The target was a reactive intermediate/imine deaminase from Bacteroidota.

Target sequence: MSNKIPYSPSLKTNDLLFISGQVGIDPAISKLKNESFESELRQVMDNLLTELKAHGLSFQDLVSTVIYLKDMKQYTELNNVYGSYFNGTYPTRTCIAVTDLPVGASVEISGIAQLK

Starting minibinder: SVEEEYARIKRELLAAINAGIAELERINGSKNAIERLKNLRELAEKSKPSAAPMLFYYFMPIMKEAYS

Structure prediction before any mutation:
């Protein structure tokens, strides 16, 4: 099984960790957590945290995120749920609507974190 | 083409998943790994070919854990 996968899940430089876009697949069961937008988004945040923790980091170390939504009607719910993971200080953020996301996802988030 | 490349990657992913299930069943391996692979196969079958590279990153840990 020799495949070239044309991206890294994350990439570390001297100062920064670049994290590929996360979708709401629960890796314990290999299913998209799409019972609701909130459940899907919380799984996205969990998957992002898994990548951060693999490098000894937390959400406090995020400096930038890019958020892709299938539907901007989700924007208010996005802000409420996403915002709950931060304590008064937020990474920079871009949020845009897109035509399509992988695996039927409603939301995808990529990030950049400051290494310690 | 990009479409042909993604279609090839999706076929390789499905073939790898099917081979993993068959081998784990043959050796009476982890039932949890088999279930995760079956769920991943369903997700891959429903997804556009362009999702296949991402899904390989969900596939590989299952196999690594099943044999560790």
């Amino acid at each position: 099984m020799s495949n070239k996968i044309p991206y890294s899940p994350s990439l570390k430089t001297n100062d920064l960790l670049f994290i590929s876009g996360q979708v709401g697949i629960d890796p314990a069961i290999s299913k998209l957590k799409n019972e609701s937008f909130e459940s899907e988004l919380r799984q996205v945040m969990d998957n992002l945290l898994t990548e951060l923790k693999a490098h000894g980091l937390s959400f406090q170390d995020l400096v930038s995120t890019v958020i892709y939504l299938k539907d901007m009607k989700q924007y208010t719910e996005l802000n409420n749920v996403y915002g709950s993971y931060f304590n008064g200080t937020y990474p920079t953020r871009t949020c845009i609507a897109v035509t399509d996301l992988p695996v039927g996802a409603s939301v995808e988030i990529s990030g950049i974190a400051q290494l310690k | 083409s990009v479409e042909e490349e993604y279609a090839r990657i999706k076929r390789e992913l499905l073939a790898a998943i099917n081979a993993g299930i068959a081998e784990l069943e043959r050796i009476n391996g982890s039932k949890n790994a088999i279930e995760r692979l079956k769920n991943l196969r369903e997700l891959a079958e429903k997804s556009k070919p362009s999702a296949a590279p991402m899904l390989f990153y969900y596939f590989m840990p299952i196999m690594k854990e099943a044999y560790s």

All structures and outcomes described here were predicted by computation, and none was measured experimentally.

The first mutant combined Arg8→Phe in the binder's helix 1 with Met54→Leu and Phe59→Ile in helix 3. Only Met54 had steady contacts, with target Val23 and Pro102. The predicted effect was negative, so the starting sequence remained the working design. Leu54 kept both partners and added a hydrogen bond from its backbone to target Tyr7, but binder Tyr58 lost target Pro27. That loss may have mattered, though no single substitution could be blamed.

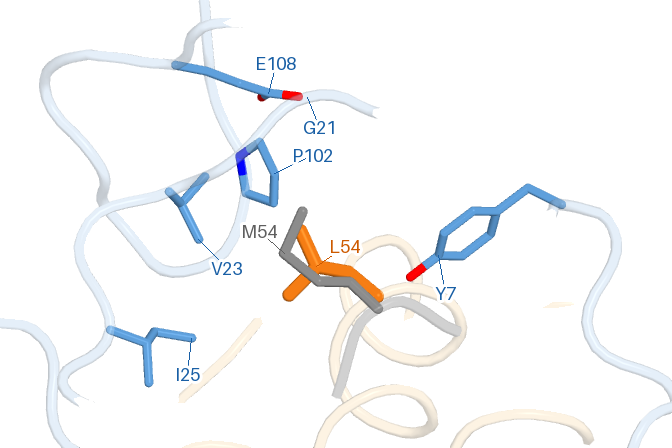
Met54→Leu, with the old side chain gray, the new one orange, and target residues including Tyr7, Val23 and Pro102 blue. In every panel, a dashed line is a polar contact in that particular model; the description keeps to bonds found in a majority of the models.

Ala51→Leu enlarged a helix 3 residue that only grazed target Pro102 and Val103. The predicted effect was strongly negative. The binder could no longer be placed confidently on the target, suggesting that leucine needed more room than this loop allowed.

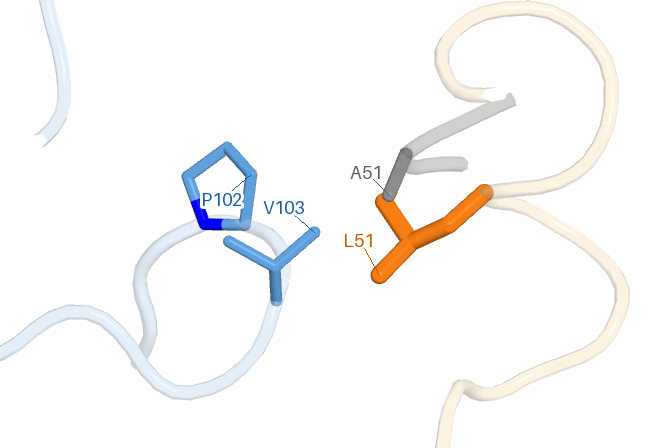
Ala51→Leu beside target Pro102 and Val103.

Next came Arg8→Asp and Glu12→Tyr, at helix 1 positions without steady contacts, together with Leu40→Val and Leu43→Met in helix 2. Leu40 had rested on target Ser30, and Leu43 on target Ile25 and Val103. This mutant had a negative predicted effect. The shorter Val40 scarcely reached Ser30, Met43 exchanged Val103 for Ser30, and binder Arg36 lost its backbone hydrogen bond to Ser30. Helix 2 perhaps fitted less closely.

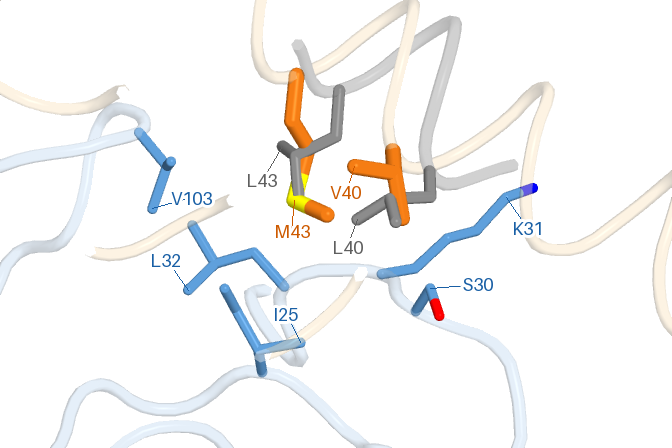
Leu43→Met and Leu40→Val with target Ile25, Ser30 and Val103.

Phe56→Trp replaced a helix 3 ring that lay against target Met1 and Ile5. The predicted effect was positive, and the mutant became the working design. Trp56 kept Ile5 and contacted target Lys4 in place of Met1. Its broader ring probably offered more surface to the hydrocarbon part of the lysine.

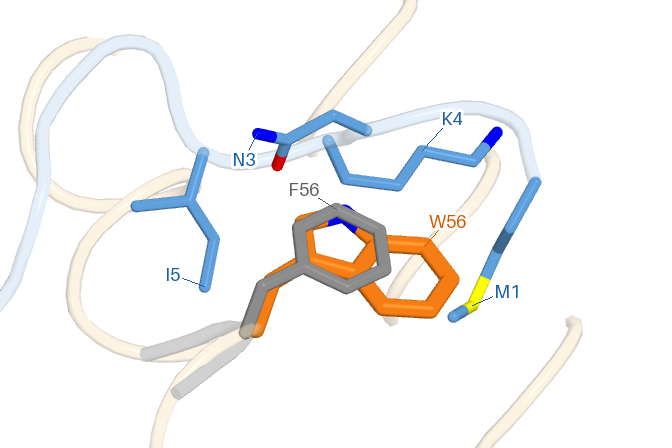
Phe56→Trp with target Met1, Lys4 and Ile5.

Ala51→Met, Leu55→Tyr and Tyr58→Leu were made together in helix 3. On the target, Ala51 had brushed Pro102 and Val103, Leu55 had contacted Val103, and Tyr58 had covered Ile25 and Pro27. In the prediction, the effect was strongly negative, and no reliable arrangement of the complex emerged. Crowding at position 51 would agree with the earlier leucine result, although the other substitutions may have contributed.

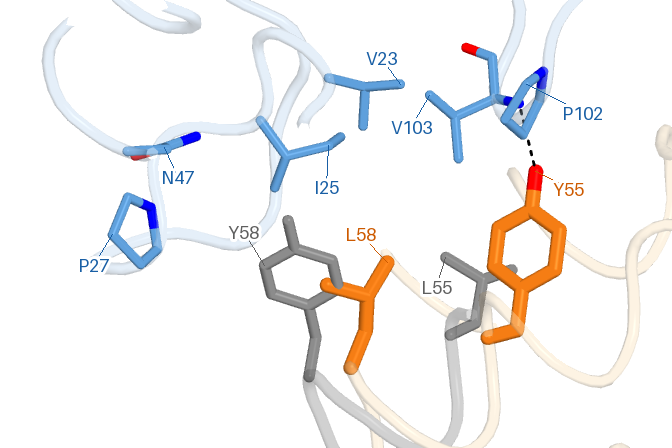
Tyr58→Leu and Leu55→Tyr near target Ile25, Pro27 and Val103.

Another mutant joined Arg8→Lys in helix 1 to Met60→Gln and Pro61→Lys in helix 3. Met60 had lightly touched target Ile5, and the others had no steady partner. Their joint predicted effect was positive, and all three were carried forward. The new residues added no contacts, and binder Tyr58 lost target Pro27, so the contacts did not explain the gain. Removing a proline, which interrupts helical hydrogen bonding, may have steadied helix 3.

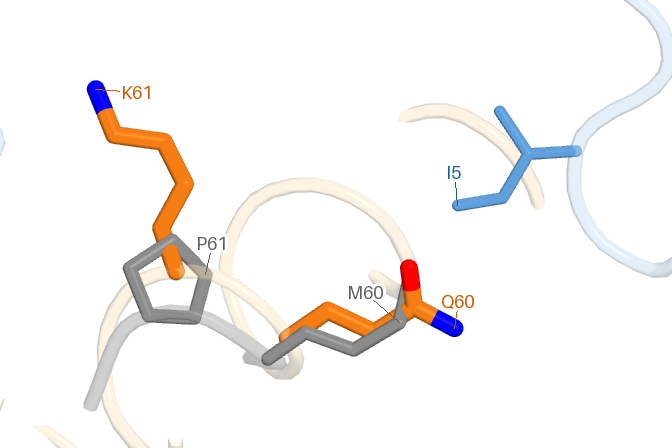
Met60→Gln and Pro61→Lys with target Ile5.

Trp56→Met put a flexible chain in place of the ring lying on target Lys4 and Ile5. Here the predicted effect was negative. Met56 contacted target Asn3 and Ile5, and a salt bridge that binder Glu12 had by then formed with Lys4 disappeared. The tryptophan may have helped position the lysine for that pairing.

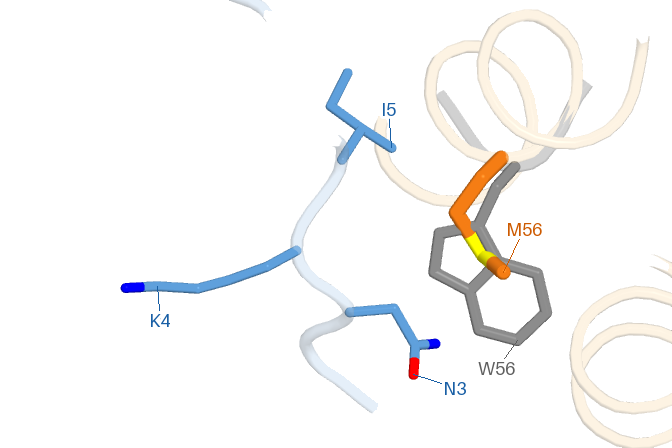
Trp56→Met beside target Asn3, Lys4 and Ile5.

Tyr6→Glu in helix 1 accompanied Leu55→Ile, Tyr58→His and Lys61→Gly in helix 3. Leu55 had touched target Val103 and Tyr58 target Ile25, while the other two lacked steady contacts. The combination had a positive predicted effect and became the working design. Ile55 and His58 kept the same partners, while binder Ala51 gained target Pro102 and binder Met54 gained Val103. Helix 3 seemed to settle closer to this nonpolar loop, though the credit could not be divided among the substitutions.

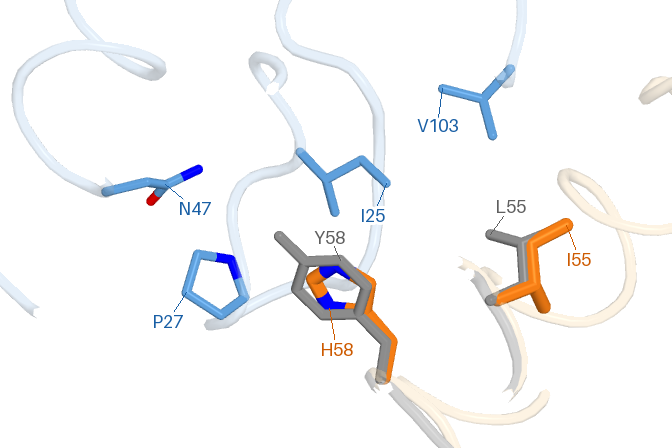
Tyr58→His and Leu55→Ile with target Ile25, Pro27 and Val103.

Ser47→Gly, in the loop before helix 3, was tested with Pro53→Ala and Tyr57→Leu in that helix. On the target, Ser47 had grazed Val103, Pro53 had sat against Pro6, and Tyr57 against Ile5 and Pro9. The predicted effect came out negative. Leu57 preserved both contacts, but Gly47 had no steady partner, Ala53 only skimmed target residues 4 to 7, and binder Leu43 and Met54 lost Val103. Looser packing on both target loops was a plausible cause.

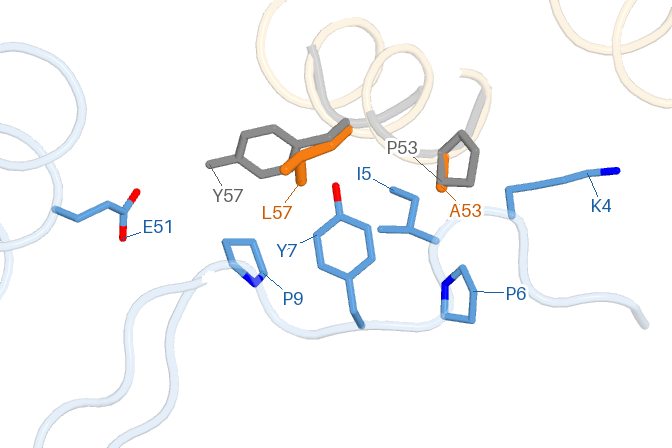
Tyr57→Leu and Pro53→Ala near target Ile5, Pro6, Tyr7 and Pro9.

Tyr57→Arg changed only the residue resting on target Ile5 and Pro9. The predicted effect was about neutral, and the working design kept tyrosine. Arg57 reached the same two residues, presumably because the hydrocarbon stretch of its side chain could stand in for the ring.

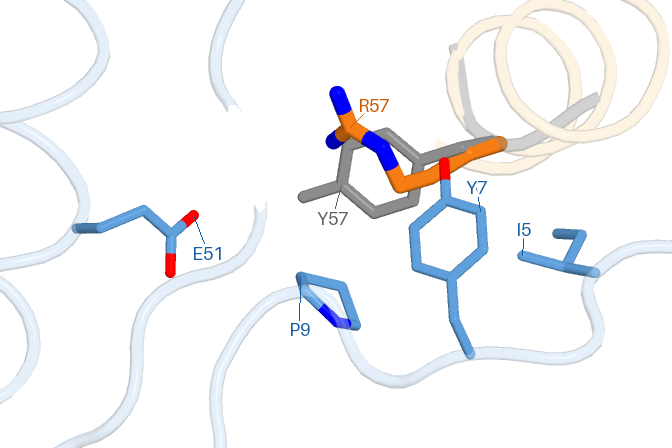
Tyr57→Arg with target Ile5, Tyr7, Pro9 and Glu51.

Pro53→Asp introduced a charge where helix 3 met target Pro6. A large negative effect was predicted. Asp53 contacted target Ile5 instead, and target Lys4 lost both binder Trp56 and its salt bridge with binder Glu12. A carboxylate, which favors water, was probably a poor replacement for a compact nonpolar ring.

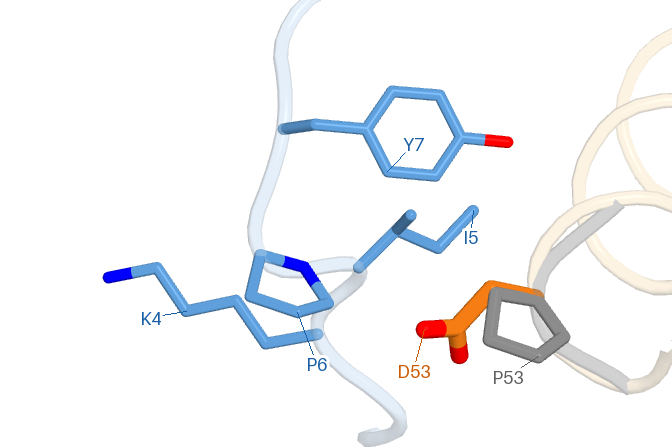
Pro53→Asp beside target Lys4, Ile5, Pro6 and Tyr7.

Asn39→Glu altered a helix 2 residue that hydrogen-bonded to the backbone of target Ile29 and touched target Ser30 and Lys31. Its predicted effect was negative. Glu39 formed a salt bridge with Lys31 but gave up the hydrogen bond and Ser30, while binder Arg36 lost Ile29. Unlike an amide, a carboxylate cannot donate a hydrogen bond, and the new charge pair apparently did not compensate.

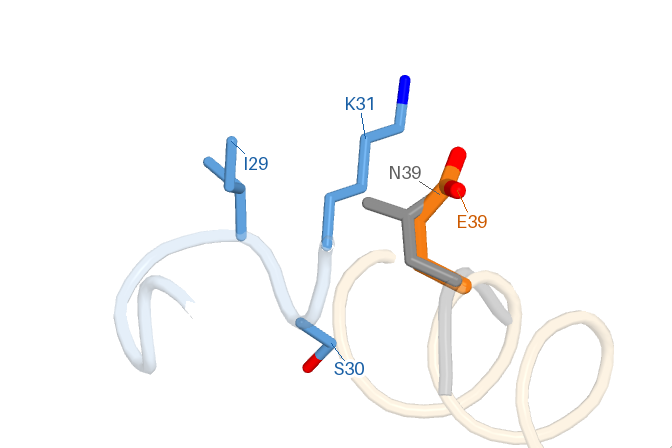
Asn39→Glu with target Ile29, Ser30 and Lys31.

Glu12→Trp, Arg36→Tyr, Asn39→Tyr and Pro53→Tyr placed aromatic residues across all three helices. Glu12 had paired with target Lys4, Arg36 and Asn39 had hydrogen-bonded to the target backbone at Pro27 and Ile29, and Pro53 had met target Pro6. The predicted effect was strongly negative. No binding geometry was modelled with confidence, perhaps because bulky rings displaced several specific interactions at once.

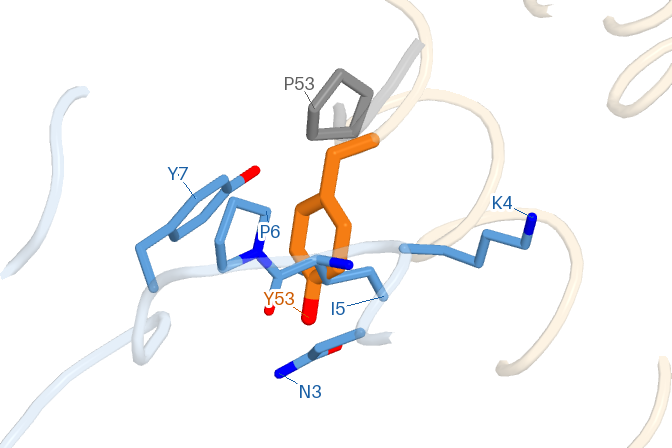
Pro53→Tyr, overlaid on the working design's pose, with target Asn3 through Tyr7.

A further mutant carried Gly20→Ala in helix 1, Lys48→Pro in the loop before helix 3, and Trp56→Met and Gly61→Lys within helix 3. Lys48 had formed a salt bridge with target Asp100, Trp56 had covered target Lys4 and Ile5, and neither glycine had a steady partner. Together they had a strongly negative predicted effect. Pro48 lost Asp100, Met56 kept only Ile5, and binder Glu12 parted from Lys4, while Lys61 merely brushed target Pro27. Losing the Asp100 bridge probably compounded the cost already seen for Met56 alone.

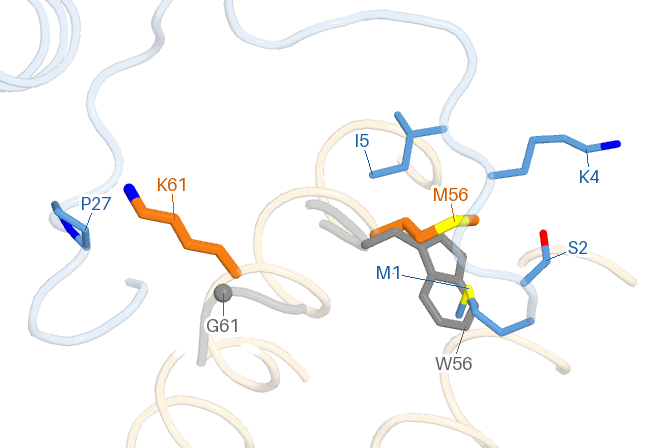
Trp56→Met and Gly61→Lys near target Lys4, Ile5 and Pro27.

Arg36→Gln, Leu40→Trp and Leu43→Met all lay in helix 2. The original residues had contacted, respectively, target Pro27 through Ile29, Ser30, and the pair Ile25 and Val103. The effect was predicted to be strongly negative. Gln36 kept the hydrogen bond to the Pro27 backbone but left target Ala28 and Ile29. Trp40 hydrogen-bonded to Ser30 and reached Ile25, which binder Met43 and His58 did not contact, suggesting that the large ring displaced its neighbors.

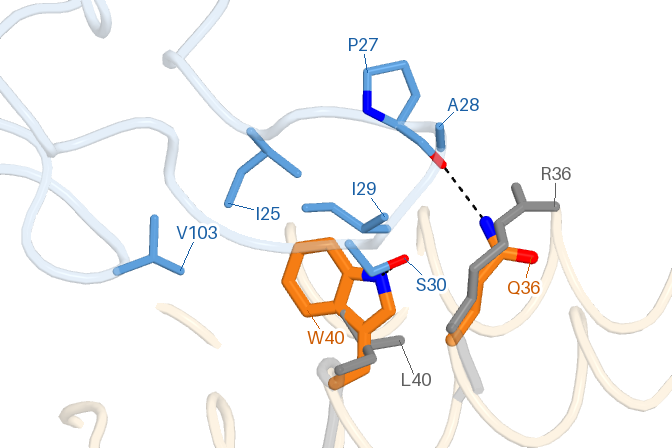
Arg36→Gln and Leu40→Trp with target Ile25 and Pro27 through Ser30.

Leu40→Trp was then made alone, at the position facing target Ser30. Its predicted effect was also strongly negative. Trp40 again gained Ile25 and a hydrogen bond to Ser30 on the target, but binder Leu43 lost target Ile25 and Val103, and binder His58 lost Ile25. This substitution was thus sufficient for a large penalty, probably because its new contacts came at the expense of better nonpolar packing.

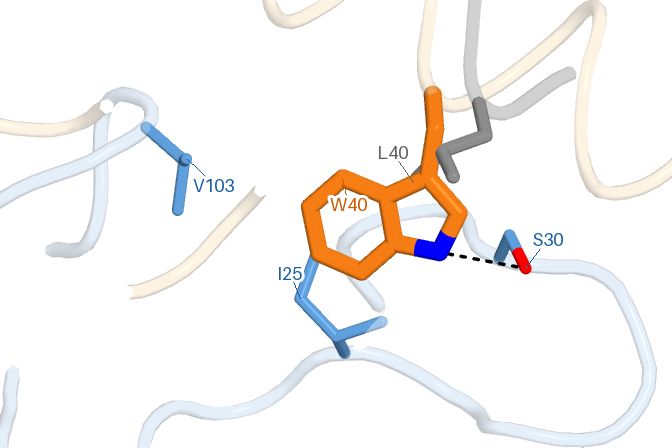
Leu40→Trp beside target Ile25, Ser30 and Val103.

Arg36→Ile replaced the helix 2 residue that hydrogen-bonded to the backbone of target Pro27 and lay along target Ala28 and Ile29. The prediction showed a negative effect. Ile36 kept that packing, and its backbone hydrogen-bonded to target Ser30, but binder Ala51 lost target Pro102. The bond to Pro27, which a hydrocarbon side chain cannot make, also disappeared and likely accounted for part of the cost.

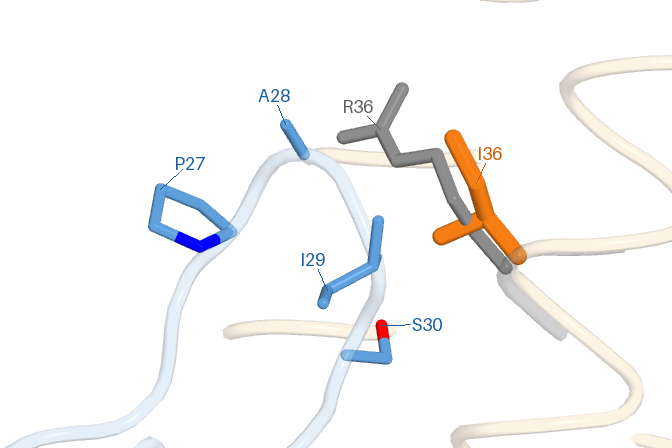
Arg36→Ile with target Pro27, Ala28, Ile29 and Ser30.

The best design overall was the eighth mutant, which carried Tyr6→Glu, Arg8→Lys, Leu55→Ile, Phe56→Trp, Tyr58→His, Met60→Gln and Pro61→Gly relative to the start. It was predicted to be far better than the starting binder, and its interface was modelled with confidence.

Final minibinder: SVEEEEAKIKRELLAAINAGIAELERINGSKNAIERLKNLRELAEKSKPSAAPMIWYHFQGIMKEAYS

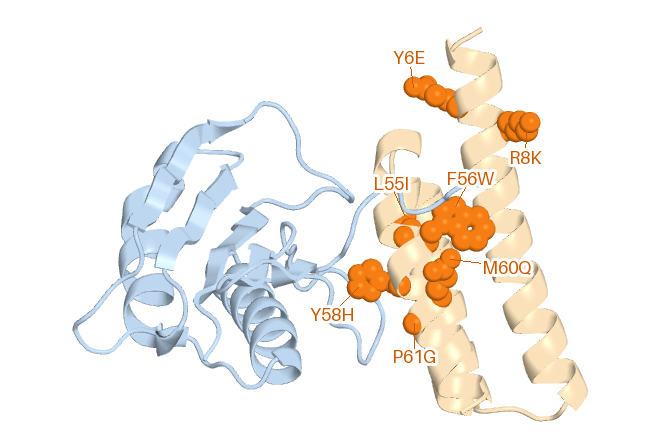
The final complex, with the target pale blue, the binder pale orange, and side chains that differ from the start as orange spheres.

Against this target, the predictions favored closely fitted, largely nonpolar packing. Binder Leu43, Ala51, Met54, Ile55 and His58 covered the patch formed by target Val23, Ile25, Pro102 and Val103. The target's N-terminal loop was best served by a compact proline at binder position 53, a broad tryptophan at 56, and tyrosine or arginine at 57. Around this packing, the predictions favored hydrogen-bond donors, binder Arg36 and Asn39, facing the target backbone, and salt bridges from binder Glu12 and Lys48 to target Lys4 and Asp100. They disfavored extra bulk at binder positions 40 and 51, acidic residues at 39 and 53, isoleucine at 36 and methionine at 56, even when those substitutions made new contacts of their own.